The target is histidinol-phosphatase: MKADYHLHSEFSDDSTEPMENQVERAIEIGLDELCFTDHVDYGIKRDWDDPRGIMYRGGDGVNSSADDREPLANVDYPKYFAKAKRMREEYAGRVSVKAGLEFGIQTGTLGKYRTLFSTYRDDLDFVLLSMHQVDNQEFWNGEYFKGRTQQEYNDAYYDEIYRVQQQFKDYSVLAHLDLLARYDPAGPYPFDKVRDQVAEILKLSIRDGKGIEINTSSWHYGLADTQPSRKILALYKDLGGKVFTFGSDAHKTAFLGDHFADARRIVRDEIGLTEFCTFDHMEPVFHKIED

The starting minibinder: MTKKQKRLRRRLKRKLKKRRKDARKFLREVKENPDYKLTDEQIVWHLILYLAGGIDPNRLDIYGVEFKDVLKIAKKLLKEFK

The two are predicted to dock like this:
């Protein structure tokens, strides 16, 4: 079994790939299954049917006129799930197509995600729990880091994940748990300083029957590791963690399944985890890691 | 390229020149903060983040902007700073 459980289509505001292109690419590279996980980021974005209208990024982090604005919206859910169903039906027998979402959730947005999940639970196979912002401040634009020491923003990041986990159980795996490492303006943050926080997050996820994503886009950000890092993966194994997925975070076809051979080697040969998951209607299905 | 990609490419190219101010501000912050533990490669990465203006740099090419062009500007800024 070969599967990619983190990818985006044109239903994400930072991707232009029609779903068909990702599905055809999955067949070309020999995937047995792919799960669309287009992102939803309440607090930063609005739904297409919000009576206040959608939001716009001011030149994606720059001041701009209305002509320069980029639409900043969540997934168009009815169209998204209808198209994912069509892809599943049209490609049946060639590749398995699953429907998921990436929830960029915060404690201040819990109610929105509860309503979203409850509305679409019968359409969902898989949900990523992602921390894309804290206090509605994003990482890649530098906003989150301003006015905080390295310790303060790392502590607040992991604290927010834990607080969300305590109050929200409608997810499958924690996405790219150490995401800040991509964007930390002060350089690497020692694992020992976050070990206890990360351990409590992982214990709670395991206790709840959830898991982690092993994200391979880390190499595109100049990291010499998966996300989460080898040190976090070793901790996950030591804590008895069993549920995990592989995800490329591909926003274009060229990155689908990228670095999965490296990730399999790390996970199986270095860490010693031997089975990964796919998901069906929010339930994990275990598969042996194969070359 | 898609119609969306072409529109966003033109917009991003116009913004790239304006973003150099933010990139230079980051360079001054690195010089002024002795607790920052950044290699030259990491500094270049952060310069790319500021030049990209809130778009993930590894997704620039889906909007028709070459990563290598942003990288070239970031390296030039670091060289001028030193």
């Amino acid at each position: 079994m070969k599967a990619d459980y983190h990818l985006h289509s044109e239903f994400s505001d930072d991707s232009t790939e029609p779903m068909e292109n990702q599905v055809e690419r999955a067949i070309e590279i020999g995937l047995d299954e792919l799960c669309f996980t287009d992102h939803v980021d309440y607090g930063i974005k609005r739904d297409w049917d919000d009576p206040r209208g959608i939001m716009y990024r001011g030149g994606d982090g720059v001041n701009s006129s209305a002509d320069d604005r980029e639409p900043l919206a969540n997934v168009d859910y009815p169209k998204y799930f209808a198209k994912a169903k069509r892809m599943r039906e049209e490609y049946a027998g060639r590749v398995s197509v699953k429907a998921g979402l990436e929830f960029g959730i915060q404690t201040g947005t819990l109610g929105k995600y509860r309503t979203l999940f409850s509305t679409y639970r019968d359409d969902l196979d898989f949900v990523l729990l992602s921390m894309h912002q804290v206090d509605n401040q994003e990482f890649w634009n530098g906003e989150y880091f301003k006015g905080r020491t390295q310790q303060e923003y790392n502590d607040a990041y992991y604290d927010e994940i834990y607080r969300v986990q305590q109050q929200f159980k409608d997810y499958s795996v924690l996405a790219h748990l150490d995401l800040l490492a991509r964007y930390d303006p002060a350089g690497p943050y020692p694992f020992d300083k976050v070990r206890d926080q990360v351990a409590e997050i992982l214990k709670l996820s395991i206790r709840d029957g959830k898991g982690i994503e092993i994200n391979t886009s880390s190499w595109h950000y100049g990291l010499a590791d998966t996300q989460p890092s080898r040190k976090i993966l070793a901790l996950y194994k030591d804590l008895g963690g069993k549920v995990f997925t592989f995800g490329s975070d591909a926003h274009k076809t060229a990155f689908l399944g990228d670095h999965f051979a490296d990730a399999r080697r790390i996970v199986r040969d270095e860490i010693g985890l031997t089975e990964f998951c796919t998901f069906d209607h929010m339930e994990p299905v275990f598969h042996k890691i194969e070359d | 390229m898609t119609k969306k990609q072409k529109r966003l490419r033109r917009r991003l190219k116009r913004k790239l020149k304006k973003r150099r101010k933010d990139a230079r501000k980051f360079l001054r912050e690195v010089k002024e903060n002795p607790d920052y533990k950044l290699t030259d490669e990491q500094i270049v990465w952060h310069l790319i983040l500021y030049l990209a203006g809130g778009i993930d740099p590894n997704r620039l090419d889906i909007y028709g902007v070459e990563f290598k062009d942003v990288l070239k500007i970031a390296k030039k800024l670091l060289k001028e700073f030193k």

All structures and binding effects described here are computational predictions, not measurements.

In silico, the Arg59Ser candidate's affinity improves over that of the starting design. The starting binder cannot be placed reliably on the target, whereas this one can, with Ser59 in its third helix grazing target His251, Lys252 and Phe255. Since serine contributes little contact, the benefit may come from removing a bulky positive side chain near target Lys252. This candidate becomes the current lead.

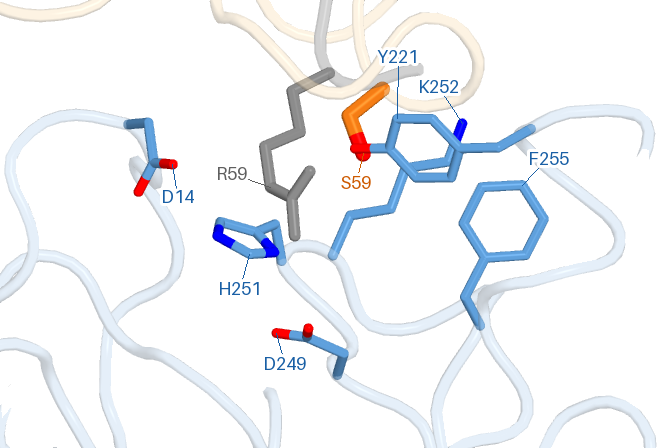
Arg59Ser, with the old side chain in gray, the new one in orange and target residues, including His251, Lys252 and Phe255, in blue. The close-ups each come from a single predicted structure, whose polar contacts are dashed; the text counts only contacts that most of the models share.

After Arg14Gly+Gly54Ile, the binder is predicted to bind more loosely. In the current lead, Arg14 in helix 1 forms a salt bridge with target Asp68, and loop residue Gly54 brushes target Trp140. The candidate has no dependable placement. Losing the charge pair, weakening the helix with glycine or crowding the loop with isoleucine could each contribute.

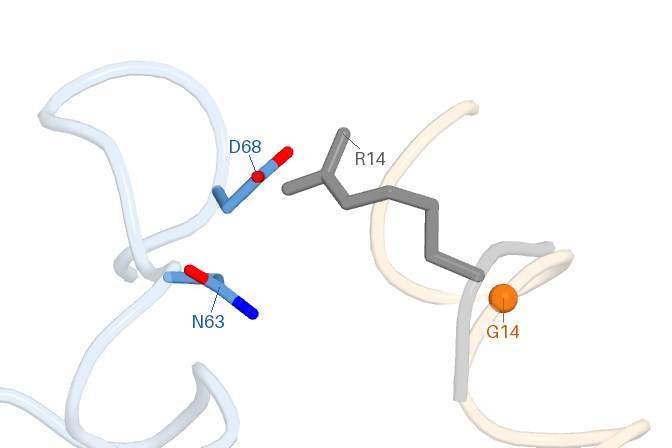
Arg14Gly with target Asn63 and Asp68.

Here Tyr36Arg+Trp45Phe lowers predicted binding. The current lead rests loop residue Tyr36 against target Pro185 and Ala186, and Trp45 of helix 2 against target His220, Tyr221 and Gly222. With both replaced, the binding mode becomes uncertain, possibly through loss of aromatic surface. The pair is set aside.

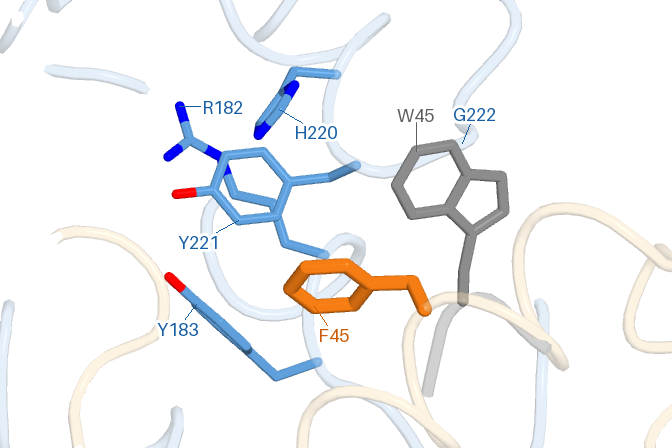
Trp45Phe with target Tyr183, His220, Tyr221 and Gly222.

Introducing Leu38Asp+His46Asp+Ser59Arg into the binder sharply lowers its computed affinity. Before the edits, loop residue Leu38 lies against target Pro185, while His46 in helix 2 contacts target Tyr183 and Asp184 and hydrogen-bonds to their backbone. No reliable complex remains afterward. The new carboxylates probably suit neither the nonpolar proline nor the acidic Asp184, and restoring binder Arg59 undoes the earlier gain, but these effects cannot be separated.

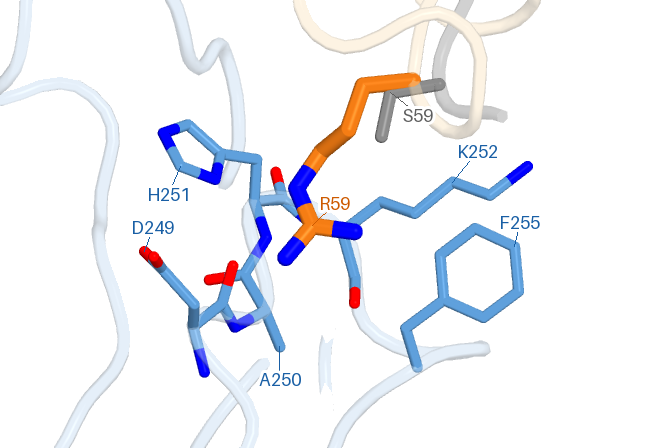
Ser59Arg, overlaid on the current lead's pose, with target His251, Lys252 and Phe255.

The Lys4Tyr+Asp56Thr candidate's modelled affinity declines relative to the current lead. In helix 1, Lys4 has no persistent partner, and tyrosine only skims target Pro71. Binder loop position 56 trades light contact with target His220 and Tyr221 for light contact with Asp14, Tyr221 and His251. Binder Asp61 also comes to rest against target Lys252. These modest changes do not explain the decline.

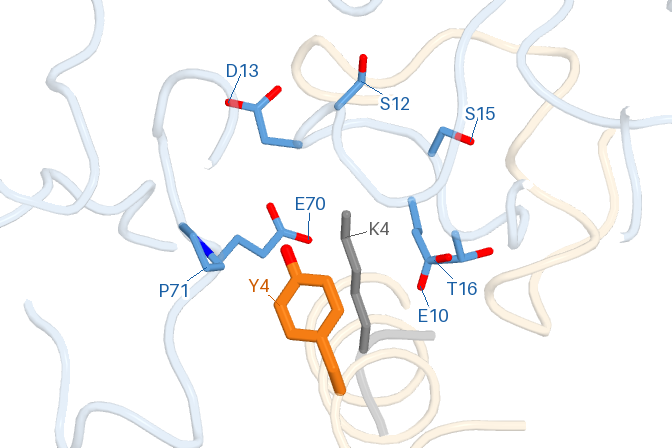
Lys4Tyr with target residues including Glu70 and Pro71.

After Arg10Glu+Asn58Asp+Ile62Leu, the binder is expected to bind much more loosely. Arg10 in helix 1 makes no lasting target contact. In helix 3, however, Asn58 lies against target His220 and Phe255 and has a backbone hydrogen bond with target Lys252, which binder Ile62 also contacts. The candidate cannot be positioned with confidence. Altered charge and shape in helix 3 are plausible causes, although the charge reversal in helix 1 may also matter.

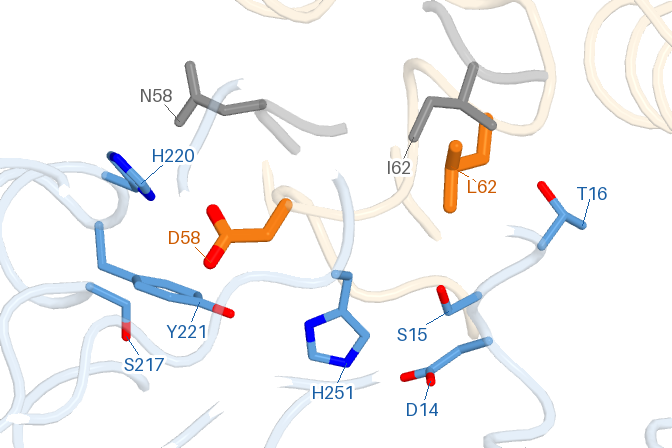
Asn58Asp+Ile62Leu with target Asp14, His220, Tyr221 and His251.

Here Tyr36Arg alone greatly lowers predicted binding. The binder loop gives up the ring that lies on target Pro185 and Ala186, and no well-defined complex results. Aromatic rings often stack favorably on proline, and a flexible, charged arginine apparently cannot stand in for that interaction in the current lead.

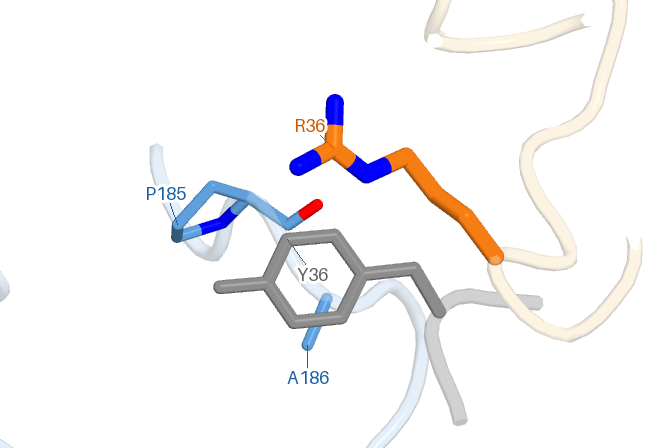
Tyr36Arg with target Pro185 and Ala186.

Introducing Tyr36Leu+His46Val+Tyr50Leu markedly reduces the binder's modelled affinity. The edits remove Tyr36 from target Pro185 and Ala186, His46 from target Tyr183 and Asp184, and helix 2 residue Tyr50 from the fringe of target Trp140, Asn141 and Gly142. The binder's placement becomes unreliable. Valine cannot make side-chain hydrogen bonds and leucine lacks a flat ring, so several losses may add up.

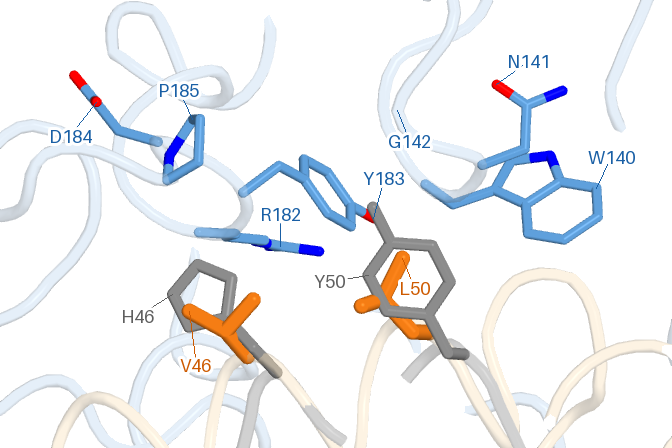
His46Val+Tyr50Leu, overlaid on the current lead's pose, with target Trp140, Tyr183 and Asp184.

In silico, the Trp45Phe candidate's affinity falls far below that of the current lead. Binder Trp45 spans target His220, Tyr221 and Gly222, and with phenylalanine there is no convincing bound arrangement. The smaller ring may cover too little of this patch to hold helix 2 in place. The current lead still carries only Arg59Ser.

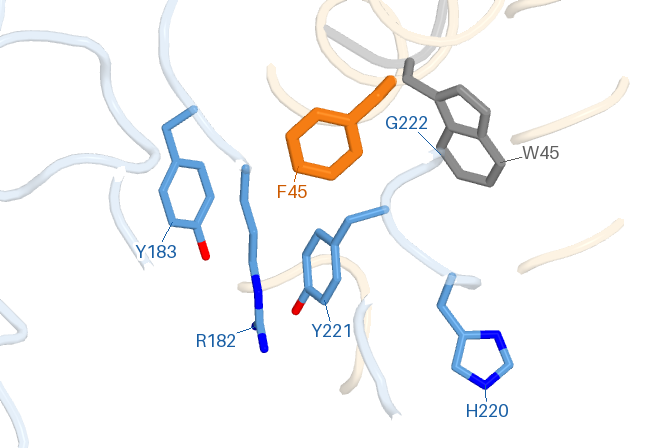
Trp45Phe with target Arg182, Tyr183, His220, Tyr221 and Gly222.

After Tyr36Arg+Leu38Phe+Trp45Phe, the binder is predicted to bind tighter, and all three edits are carried forward. The binder shifts on the target. Its Phe38 covers target Pro185, Ala186 and Gly187, where leucine reached only Pro185. Arg36 keeps contact with target Ala186 and hydrogen-bonds to the Pro185 backbone, while Phe45 retains target Tyr221 but exchanges His220 and Gly222 for Tyr183.

Elsewhere, binder Leu8 and Ile62 gain contact with target Asp68 and Asp14, respectively. Binder Arg14 loses its salt bridge to Asp68, binder Phe26 leaves Pro185, and binder Lys25 escapes the like charge of target Lys146. Only Leu38Phe distinguishes this candidate from the unfavorable Tyr36Arg+Trp45Phe pair, so the new ring appears to support a pose that accommodates the other two edits. Its effect without them is untested.

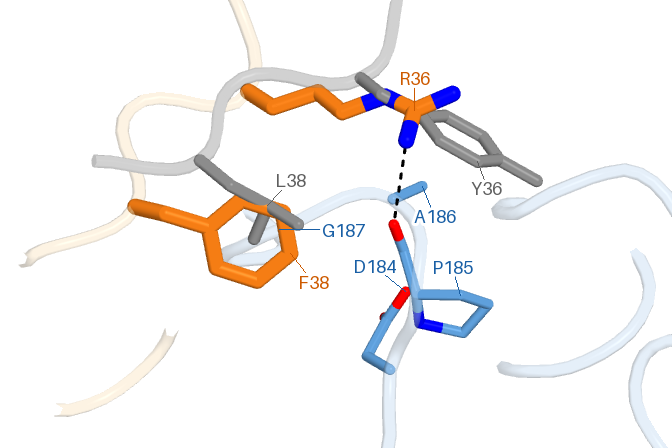
Tyr36Arg+Leu38Phe with target Asp184, Pro185, Ala186 and Gly187.

Here Glu41Asp+Ser59His keeps predicted binding about steady. Either acid at position 41 in helix 2 sits against target Gly222. Binder Ser59 now only grazes target Asp14, whereas histidine presses against it and adds a hydrogen bond. That bond brings no evident net gain, perhaps because burying polar groups has its own cost, and the current lead is retained.

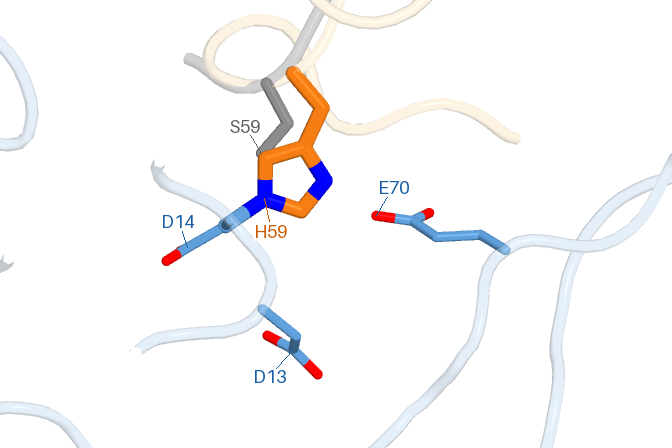
Ser59His with target Asp13, Asp14 and Glu70.

Introducing Arg7Lys+Ile55Asn+Asp61Glu lowers the binder's computed affinity. Lys7 in helix 1 preserves the salt bridge to target Asp68, and loop residue 55 stays in marginal contact with target Trp140. In helix 3, the longer Glu61 turns a glancing contact with target Lys252 into close packing and a salt bridge. The contacts therefore do not account for the loss, and the edits are dropped.

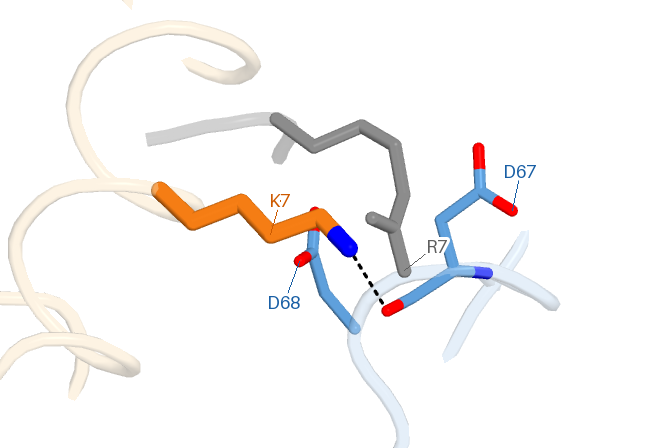
Arg7Lys with target Asp67 and Asp68.

The Glu41Asp+Phe67Arg candidate's modelled affinity improves over the current lead, which it replaces. Binder Asp41 keeps the contact with target Gly222. In helix 4, Phe67 has no stable target partner, but arginine hydrogen-bonds to the backbone of target His220. Its long reach and donor groups offer a plausible explanation, although neither edit is tested alone.

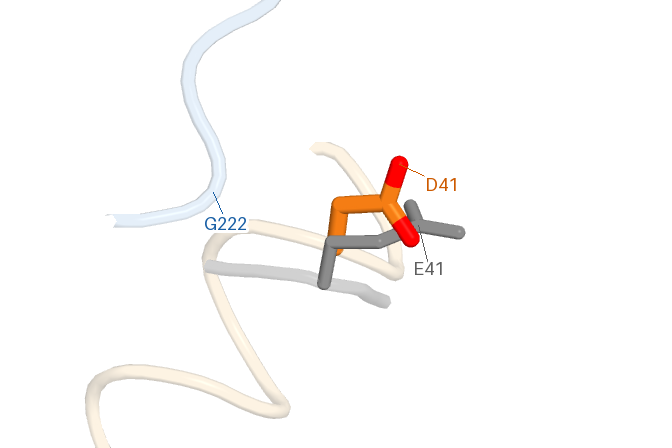
Glu41Asp with target Gly222.

After Ala52Leu, the binder is expected to bind tighter, and the edit is kept. Neither alanine nor leucine at this helix 2 position consistently touches the target, but binder Asn58 gains contact with target His251. The effect seems indirect, with the larger side chain perhaps adjusting the binder's internal packing.

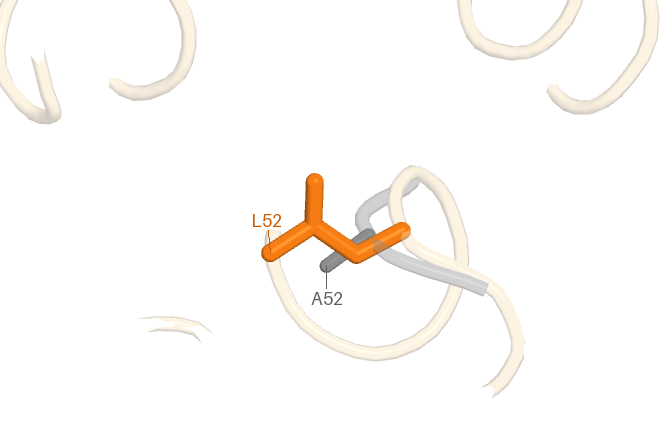
Ala52Leu, with no target residue near enough to be shown.

Here Tyr50Lys+Leu71Lys raises predicted binding, and both edits are retained. In the present pose, position 50 in helix 2 and position 71 in helix 4 lack sustained target contacts before and after the change, so direct interactions do not explain the gain. Longer-range attraction to the target's acidic residues is one possibility.

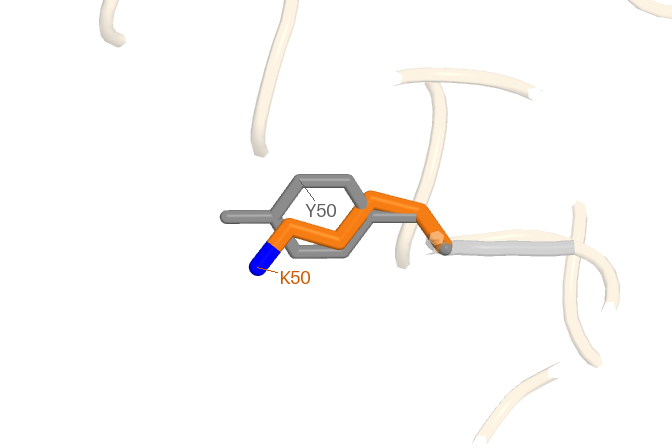
Tyr50Lys, with no target residue close enough to be drawn.

This candidate is the best overall, with far stronger predicted binding than the starting design and a confidently modelled interface. It carries Tyr36Arg+Leu38Phe+Glu41Asp+Trp45Phe+Tyr50Lys+Ala52Leu+Arg59Ser+Phe67Arg+Leu71Lys.

Its sequence is: MTKKQKRLRRRLKRKLKKRRKDARKFLREVKENPDRKFTDDQIVFHLILKLLGGIDPNSLDIYGVERKDVKKIAKKLLKEFK

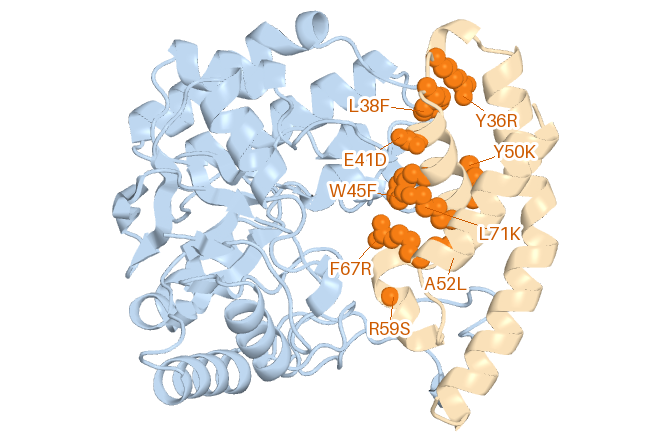
The final complex, with the target in pale blue, the binder in pale orange and side chains that differ from the start as orange spheres.

The predictions favor a binder that covers target Tyr183 through Gly187 and Tyr221 with rings and backbone-directed hydrogen bonds. Binder Phe38 and Phe45 supply aromatic packing, while Arg36 and His46 supply the bonds. Positions 36, 38 and 45 are best treated as a unit, since Arg36 and Phe45 are disfavored alongside Leu38. Nearby, binder Asp41 and Gln42 rest on target Gly222 and Leu223, and a long donor, Arg67, reaches the target His220 backbone.

Along helix 1, the favored design offers positive Arg7 and Arg11 to target Asp68, and Lys4 and Lys15 to the backbones of target Asp67 and Asp60. Hydrophobic binder residues Leu8, Leu12, Ile55 and Tyr63 gather around target Val62. In helix 3, neutral Asn58 meets target Asp14 and His251, acidic Asp61 pairs with target Lys252, and position 59 favors serine over arginine, with histidine apparently tolerated. Away from direct contact, the predictions prefer binder Leu52 and the Lys50 and Lys71 pair. They caution against acids at binder positions 38, 46 and 58 and against replacing His46 with valine, although that evidence comes only from combined edits.